Antibody Fv variants against an antibiotic biosynthesis monooxygenase

The target is an antibiotic biosynthesis monooxygenase from an Actinomycetes bacterium: MTIVIRGTLPVRADKRDEAIAAFIAVSEGSESEAGCQVYRFSEDVREPNTFIITEHWDDEAALGGHFQTAHMAAFTSIVGDLLAGAPDVVKYQVSSFGPLHG

The starting Fv, numbered sequentially along each of its heavy (HC) and light (LC) chains, is: VH: EVQLLESGGGLVQPGGSLRLSCAASGFDFSLRNMSWVRQAPGKGLEWVSSIILLYYFPYYADSVKGRFTISRDNSKNTLYLQMNSLRAEDTAVYYCARIMLDATTDNEALDVWGQGTTVTVSS VL: QAVLTQPASLSASPGASASLTCTLRSGLSVGNYHIYWYQQKPGSPPQYLLRYKSDSNKQQGSGVPSRFSGSKDASANAGILLISGLQSEDEADYYCMIFHNNAEVFGGGTKLTVL

All structures and binding outcomes here are computed predictions, and none comes from an experiment.

HC L31I underperforms the starting design in silico. HC Leu31, in CDR-H1, rests against target Leu83 and Gly85, whereas the mutant cannot be placed reliably on the target. Isoleucine is just as hydrophobic but branches closer to the backbone, so shape may be the problem. The starting design remains the parent.

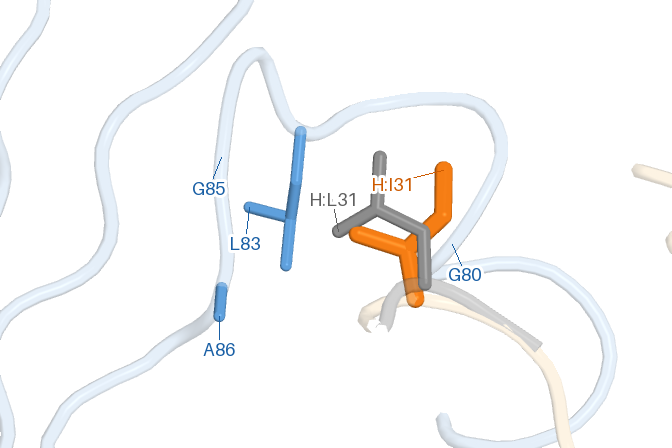
HC L31I near target Gly80, Leu83, Gly85 and Ala86, with the old side chain gray, the new one orange and target residues blue. Here and below, any dashes link polar atoms that lie close in one sampled model; the discussion ignores those that don't recur across predictions.

HC Y55F/Y56L/E108Q is expected to hurt. In CDR-H2, HC Tyr55 hydrogen bonds to target Glu55 and packs against target Phe67, Met72 and Val89, while HC Tyr56 and Glu108 only graze the surface. Phenylalanine lacks the hydroxyl for that bond, making it a plausible culprit, but three substitutions and an uncertain pose leave the cause open.

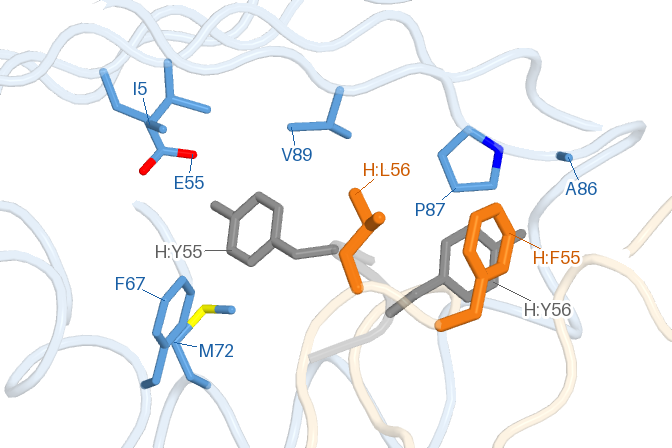
HC Y55F/Y56L on the parent's pose, near target Glu55, Phe67, Met72, Pro87 and Val89.

HC F57Y outperforms the parent in silico by a wide margin. This CDR-H2 ring lies against target Phe67 both before and after, so the contacts do not explain the gain. The hydroxyl may suit a partly exposed position while preserving aromatic packing. This mutant becomes the parent.

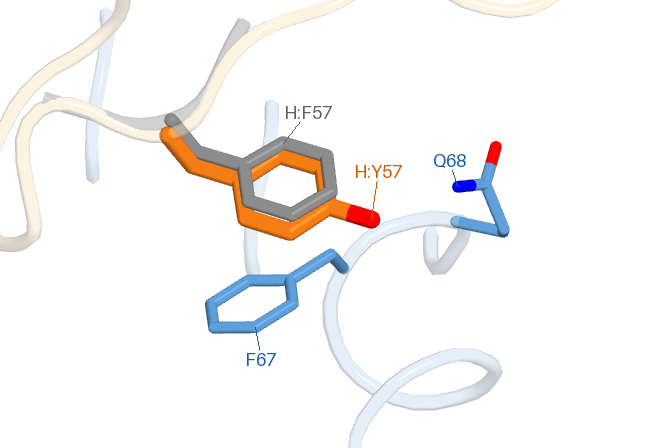
HC F57Y beside target Phe67 and Gln68.

HC L31Q/Y57M/L101D is expected to hurt badly. It makes HC Leu31 polar, takes an aromatic partner away from target Phe67, and replaces HC Leu101 of CDR-H3, which covers target Ile78, Gly80 and Asp81. An aspartate there could repel target Asp81, although the mutant has no dependable pose and the three effects cannot be separated.

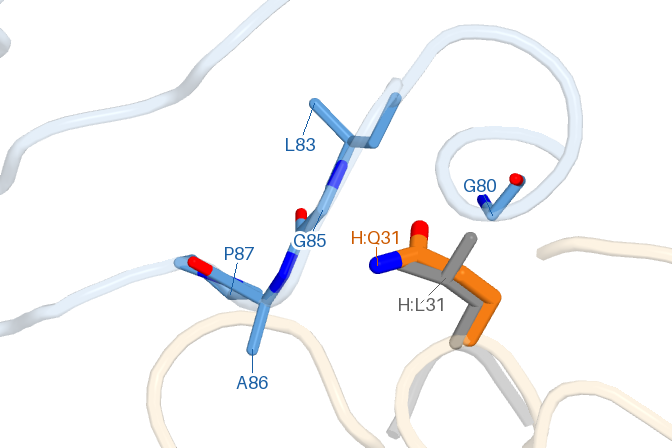
HC L31Q on the parent's pose, near target Gly80, Leu83 and Gly85.

With HC Y56I, the design strongly underperforms in silico. The parent's CDR-H2 tyrosine sits against target Pro87, while isoleucine meets target Phe67 and Lys91 instead, and HC Ala103 loses its packing with target Asp81. The change of partners suggests a shift in how the Fv sits, which the tyrosine may normally prevent.

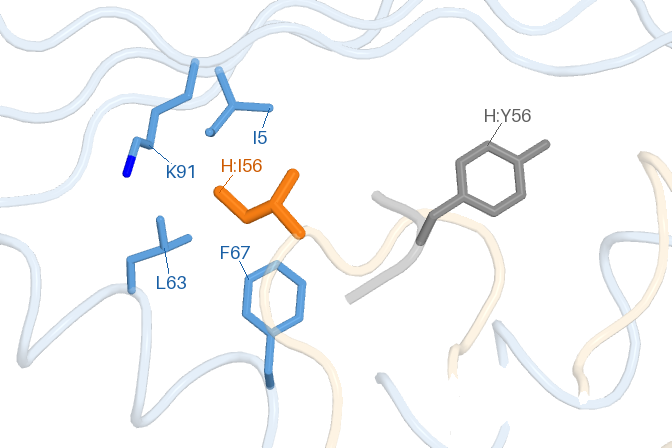
HC Y56I near target Ile5, Leu63, Phe67 and Lys91, with the parent laid onto the mutant's pose.

HC Y56G/L101S/D106P also underperforms heavily in silico. HC Gly56 gives up target Pro87, HC Ser101 only brushes target Gly80 and Asp81, and HC Pro106 loses the aspartate's faint contact with target Ser77. Reduced packing in two loops is a likely cause, and glycine and proline could also alter the loop shapes.

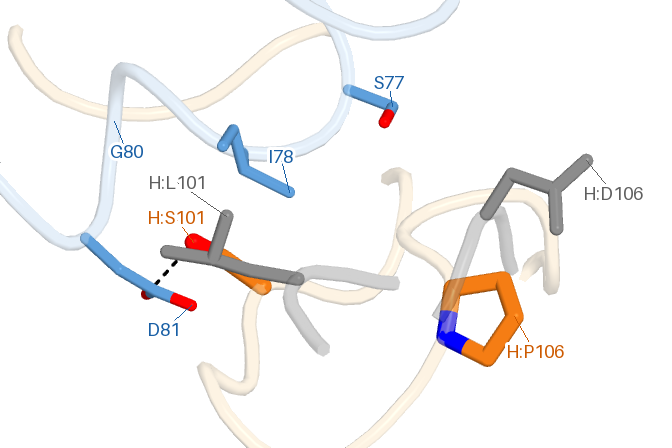
HC L101S/D106P near target Ser77, Ile78, Gly80 and Asp81.

On its own, HC L101S is expected to hurt. Serine trades leucine's packing against target Ile78, Gly80 and Asp81 for a hydrogen bond to the backbone of that aspartate. In this parent, the bond apparently does not repay the lost nonpolar surface.

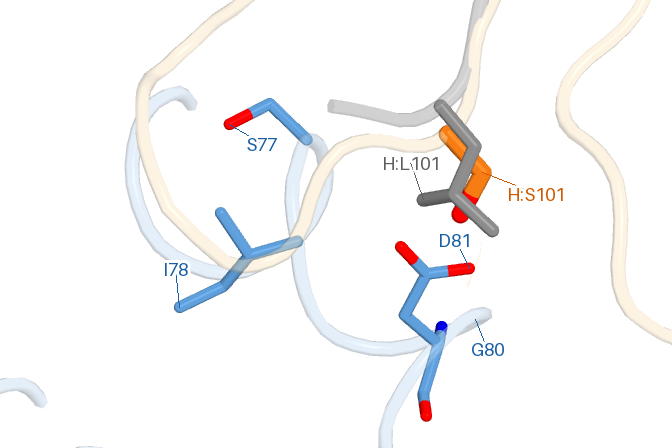
HC L101S beside target Ser77, Ile78, Gly80 and Asp81.

HC S30W/L53H/Y57W underperforms the parent by a long way in silico. The original residues touch target Ala86, Val79 and Phe67, respectively, and no trustworthy pose emerges for the mutant. Two tryptophans may crowd the interface, and histidine is a more polar partner for valine than leucine is, but none can be singled out.

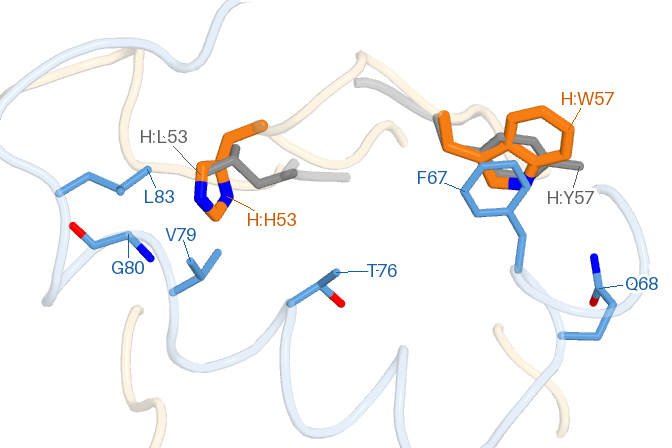
HC L53H/Y57W on the parent's pose, near target Phe67, Gln68, Val79 and Gly80.

HC Y59W is expected to hurt considerably. HC Tyr59, in CDR-H2, hydrogen bonds to the backbone of target Phe67. Tryptophan leans on target Phe67 and Gln68 without making that bond, and HC Ala103 no longer packs against target Asp81. A well-placed polar group seems to matter more here than a bigger ring.

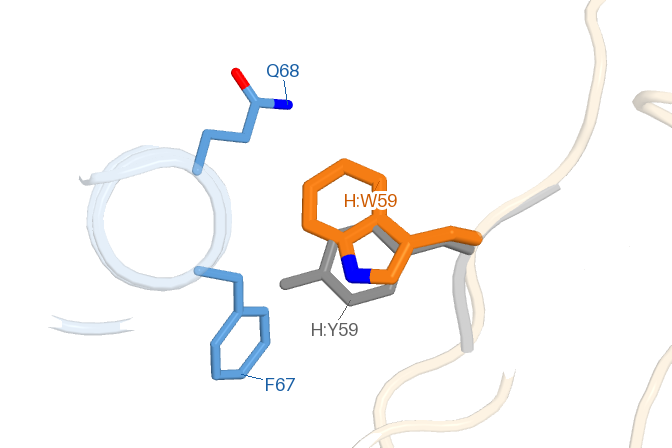
HC Y59W beside target Phe67 and Gln68.

In silico, HC S30T/L31P/A103S underperforms severely. The parent's two CDR-H1 residues contact target Leu83, Gly85 and Ala86, and HC Ala103 contacts target Asp81, but the mutant's placement is uncertain. Proline could distort CDR-H1 as well as remove leucine's packing, though the other substitutions may contribute.

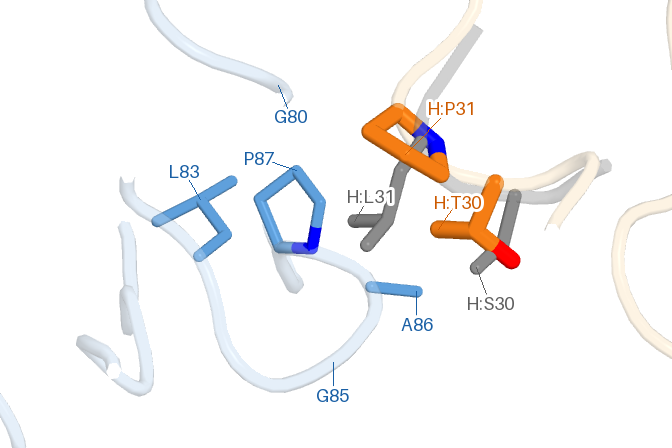
HC S30T/L31P on the parent's pose, near target Leu83, Gly85 and Ala86.

The single substitution HC L53Y is expected to hurt a great deal. HC Leu53, in CDR-H2, fits against Val79 on a target helix, and with tyrosine the complex has no convincing arrangement. The site probably prefers an aliphatic side chain to a rigid, more polar ring, which would also fit the earlier mutant with histidine here.

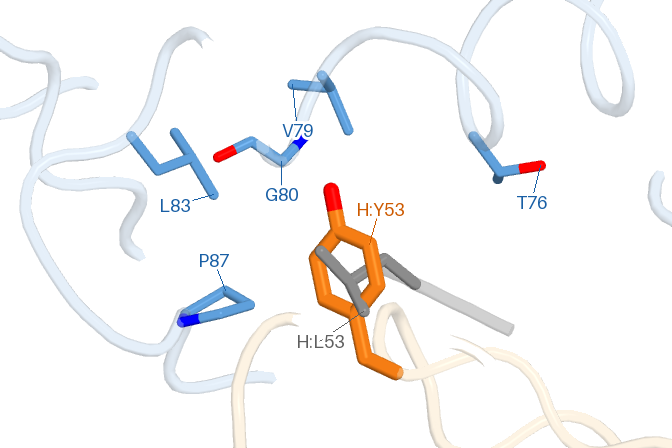
HC L53Y among target Thr76, Val79, Gly80, Leu83 and Pro87.

HC E108T performs about level with the parent in silico and is not kept. The CDR-H3 glutamate scarcely reaches target Ser77, and threonine makes no lasting contact. The backbone of HC Thr105 gains a hydrogen bond to target Ser77, while HC Ala103 loses its packing with target Asp81. The glutamate appears to contribute little.

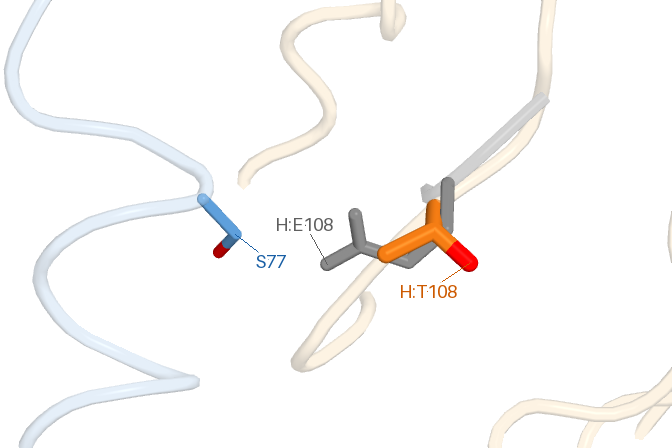
HC E108T near target Ser77.

LC N102S, in CDR-L3, is expected to hurt. Both asparagine and serine hydrogen bond to target Gln68, so the local contacts offer no clear explanation. The shorter serine may need a small shift of the Fv to reach, which would fit the loss of packing between HC Ala103 and target Asp81.

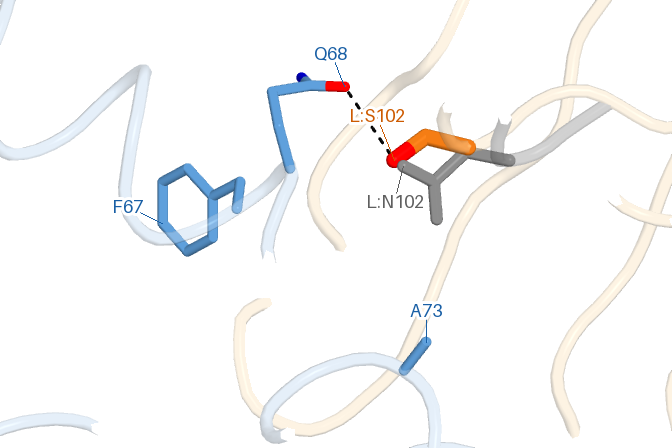
LC N102S near target Phe67, Gln68 and Ala73.

HC E108F is expected to help and is carried forward. Where glutamate only skims target Ser77, phenylalanine lies against both Ala73 and Ser77 on the target helix. HC Thr105 and Asp106 gain packing with target Ala74, and HC Asp106 also bonds to its backbone, although HC Ala103 comes off target Asp81. Since threonine here makes no real difference, the benefit probably comes from the large nonpolar ring rather than from removing the charge.

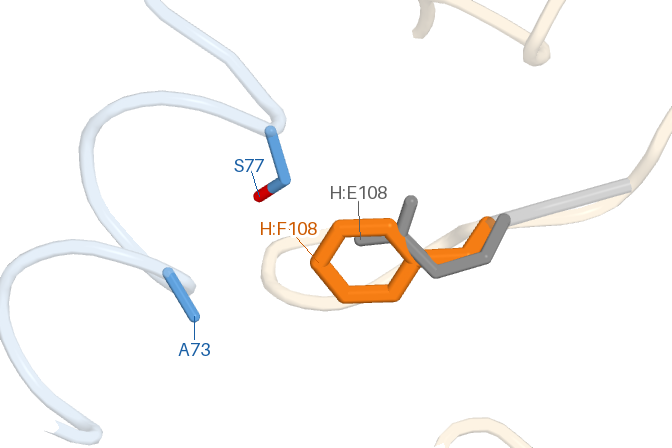
HC E108F beside target Ala73 and Ser77.

HC L31E/L101V/A103R greatly underperforms the new parent in silico. It puts a charge where HC Leu31 meets target Leu83, shortens the side chain covering target Ile78, Gly80 and Asp81, and places a long arginine where alanine just reaches target Ile78. Any of these could disturb the fit, and no reliable pose is available to tell them apart.

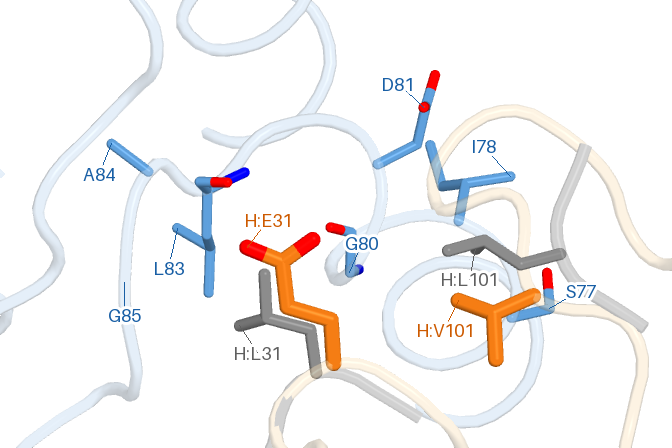
HC L31E/L101V on the parent's pose, near target Ile78, Gly80, Asp81, Leu83 and Gly85.

HC T105D is expected to hurt. This CDR-H3 threonine rests on target Ala74, whereas aspartate only grazes target Ile78. HC Asp106 also loses its hydrogen bonds with target Ala74 and Ser77, though HC Ala103 regains target Asp81. Adjacent aspartates may repel each other and rearrange the loop.

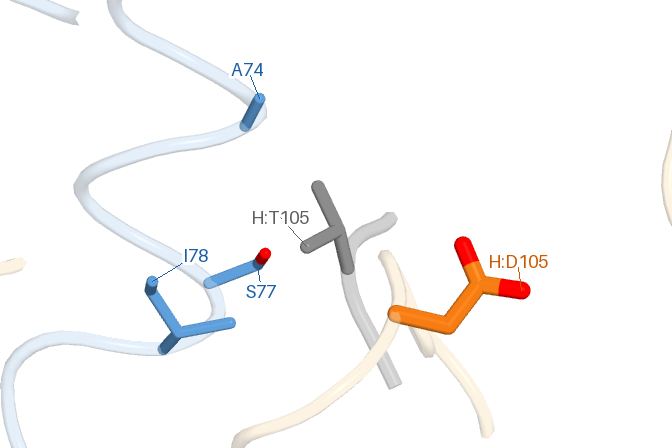
HC T105D near target Ala74, Ser77 and Ile78.

HC I52D/L101S/D106P outperforms the parent in silico, and all three substitutions are kept. HC Asp52, in CDR-H2, touches target Thr76 as isoleucine does. HC Ser101 exchanges leucine's packing for a hydrogen bond to the backbone of target Asp81. HC Pro106 stays against target Ala74 but gives up the aspartate's bonds to target Ala74 and Ser77.

Elsewhere, HC Tyr57 gains a hydrogen bond to target Gln68, HC Ala103 reaches target Leu82, and LC Phe99 meets target Ala73. HC Leu31 loses target Gly85, HC Thr105 loses target Ala74, and LC Asn102 now bonds to the backbone of target Gln68 instead of its side chain. This looks like a resettling of the interface. In an earlier parent, HC L101S underperforms both alone and within HC Y56G/L101S/D106P, so context probably matters, and no single substitution can take the credit.

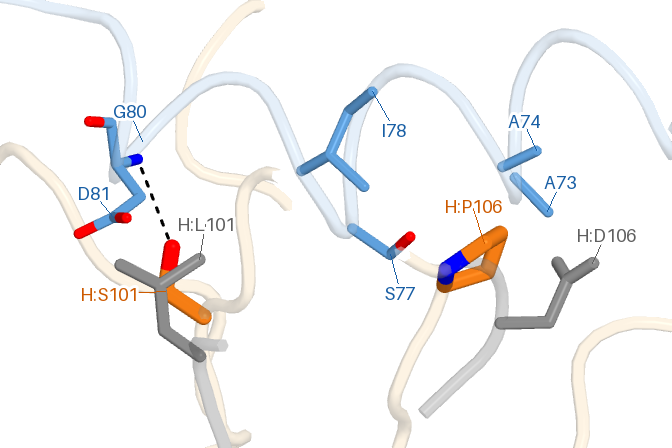
HC L101S/D106P near target Ala73, Ala74, Ser77, Ile78, Gly80 and Asp81.

The best design overall carries HC I52D/F57Y/L101S/D106P/E108F. It far outperforms the starting Fv in silico, and its interface is predicted with confidence.

Its sequence is: VH: EVQLLESGGGLVQPGGSLRLSCAASGFDFSLRNMSWVRQAPGKGLEWVSSIDLLYYYPYYADSVKGRFTISRDNSKNTLYLQMNSLRAEDTAVYYCARIMSDATTPNFALDVWGQGTTVTVSS VL: QAVLTQPASLSASPGASASLTCTLRSGLSVGNYHIYWYQQKPGSPPQYLLRYKSDSNKQQGSGVPSRFSGSKDASANAGILLISGLQSEDEADYYCMIFHNNAEVFGGGTKLTVL

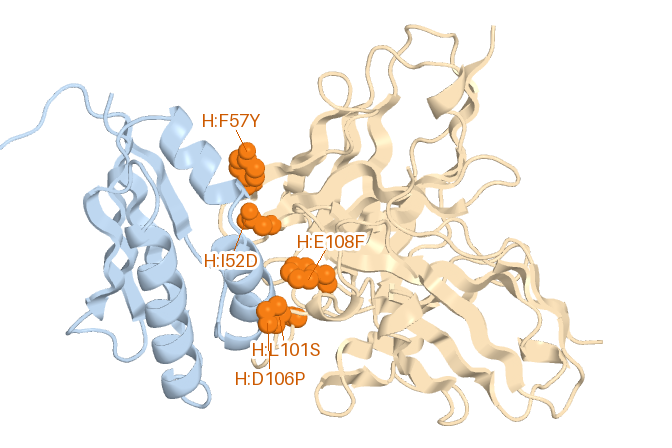
The whole final complex, with the target pale blue, the Fv pale orange and side chains that differ from the start as orange spheres.

For this target, the predictions favor a largely hydrophobic and aromatic CDR-H2 with well-placed hydroxyls. Aliphatic HC Leu53 and Leu54 together cover target Leu9, Phe75, Val79, Gly80, Pro87 and Val89. HC Tyr55, Tyr57 and Tyr59 gather around target Phe67 and hydrogen bond to target Glu55, Gln68 and the Phe67 backbone, respectively. Single substitutions directly support leucine at HC 53 and tyrosine at HC 56, 57 and 59.

Around that core, they favor leucine at HC 31 against target Leu83, a nonpolar ring at HC 108 over target Ala73 and Ser77, and asparagine at LC 102 by target Gln68. HC Asn33 bonds to the backbone of target Thr76, though no mutant tests it. HC 101 depends on its surroundings: leucine does better in the direct comparison, and serine is favored only alongside HC Asp52 and Pro106 in a parent carrying HC Phe108.

The predictions argue against bulkier rings at HC 53 and 59, isoleucine at HC 31 or 56, aspartate at HC 105 and shortening LC 102 to serine. Every combination that replaces HC Leu31 or a CDR-H2 tyrosine is also expected to hurt.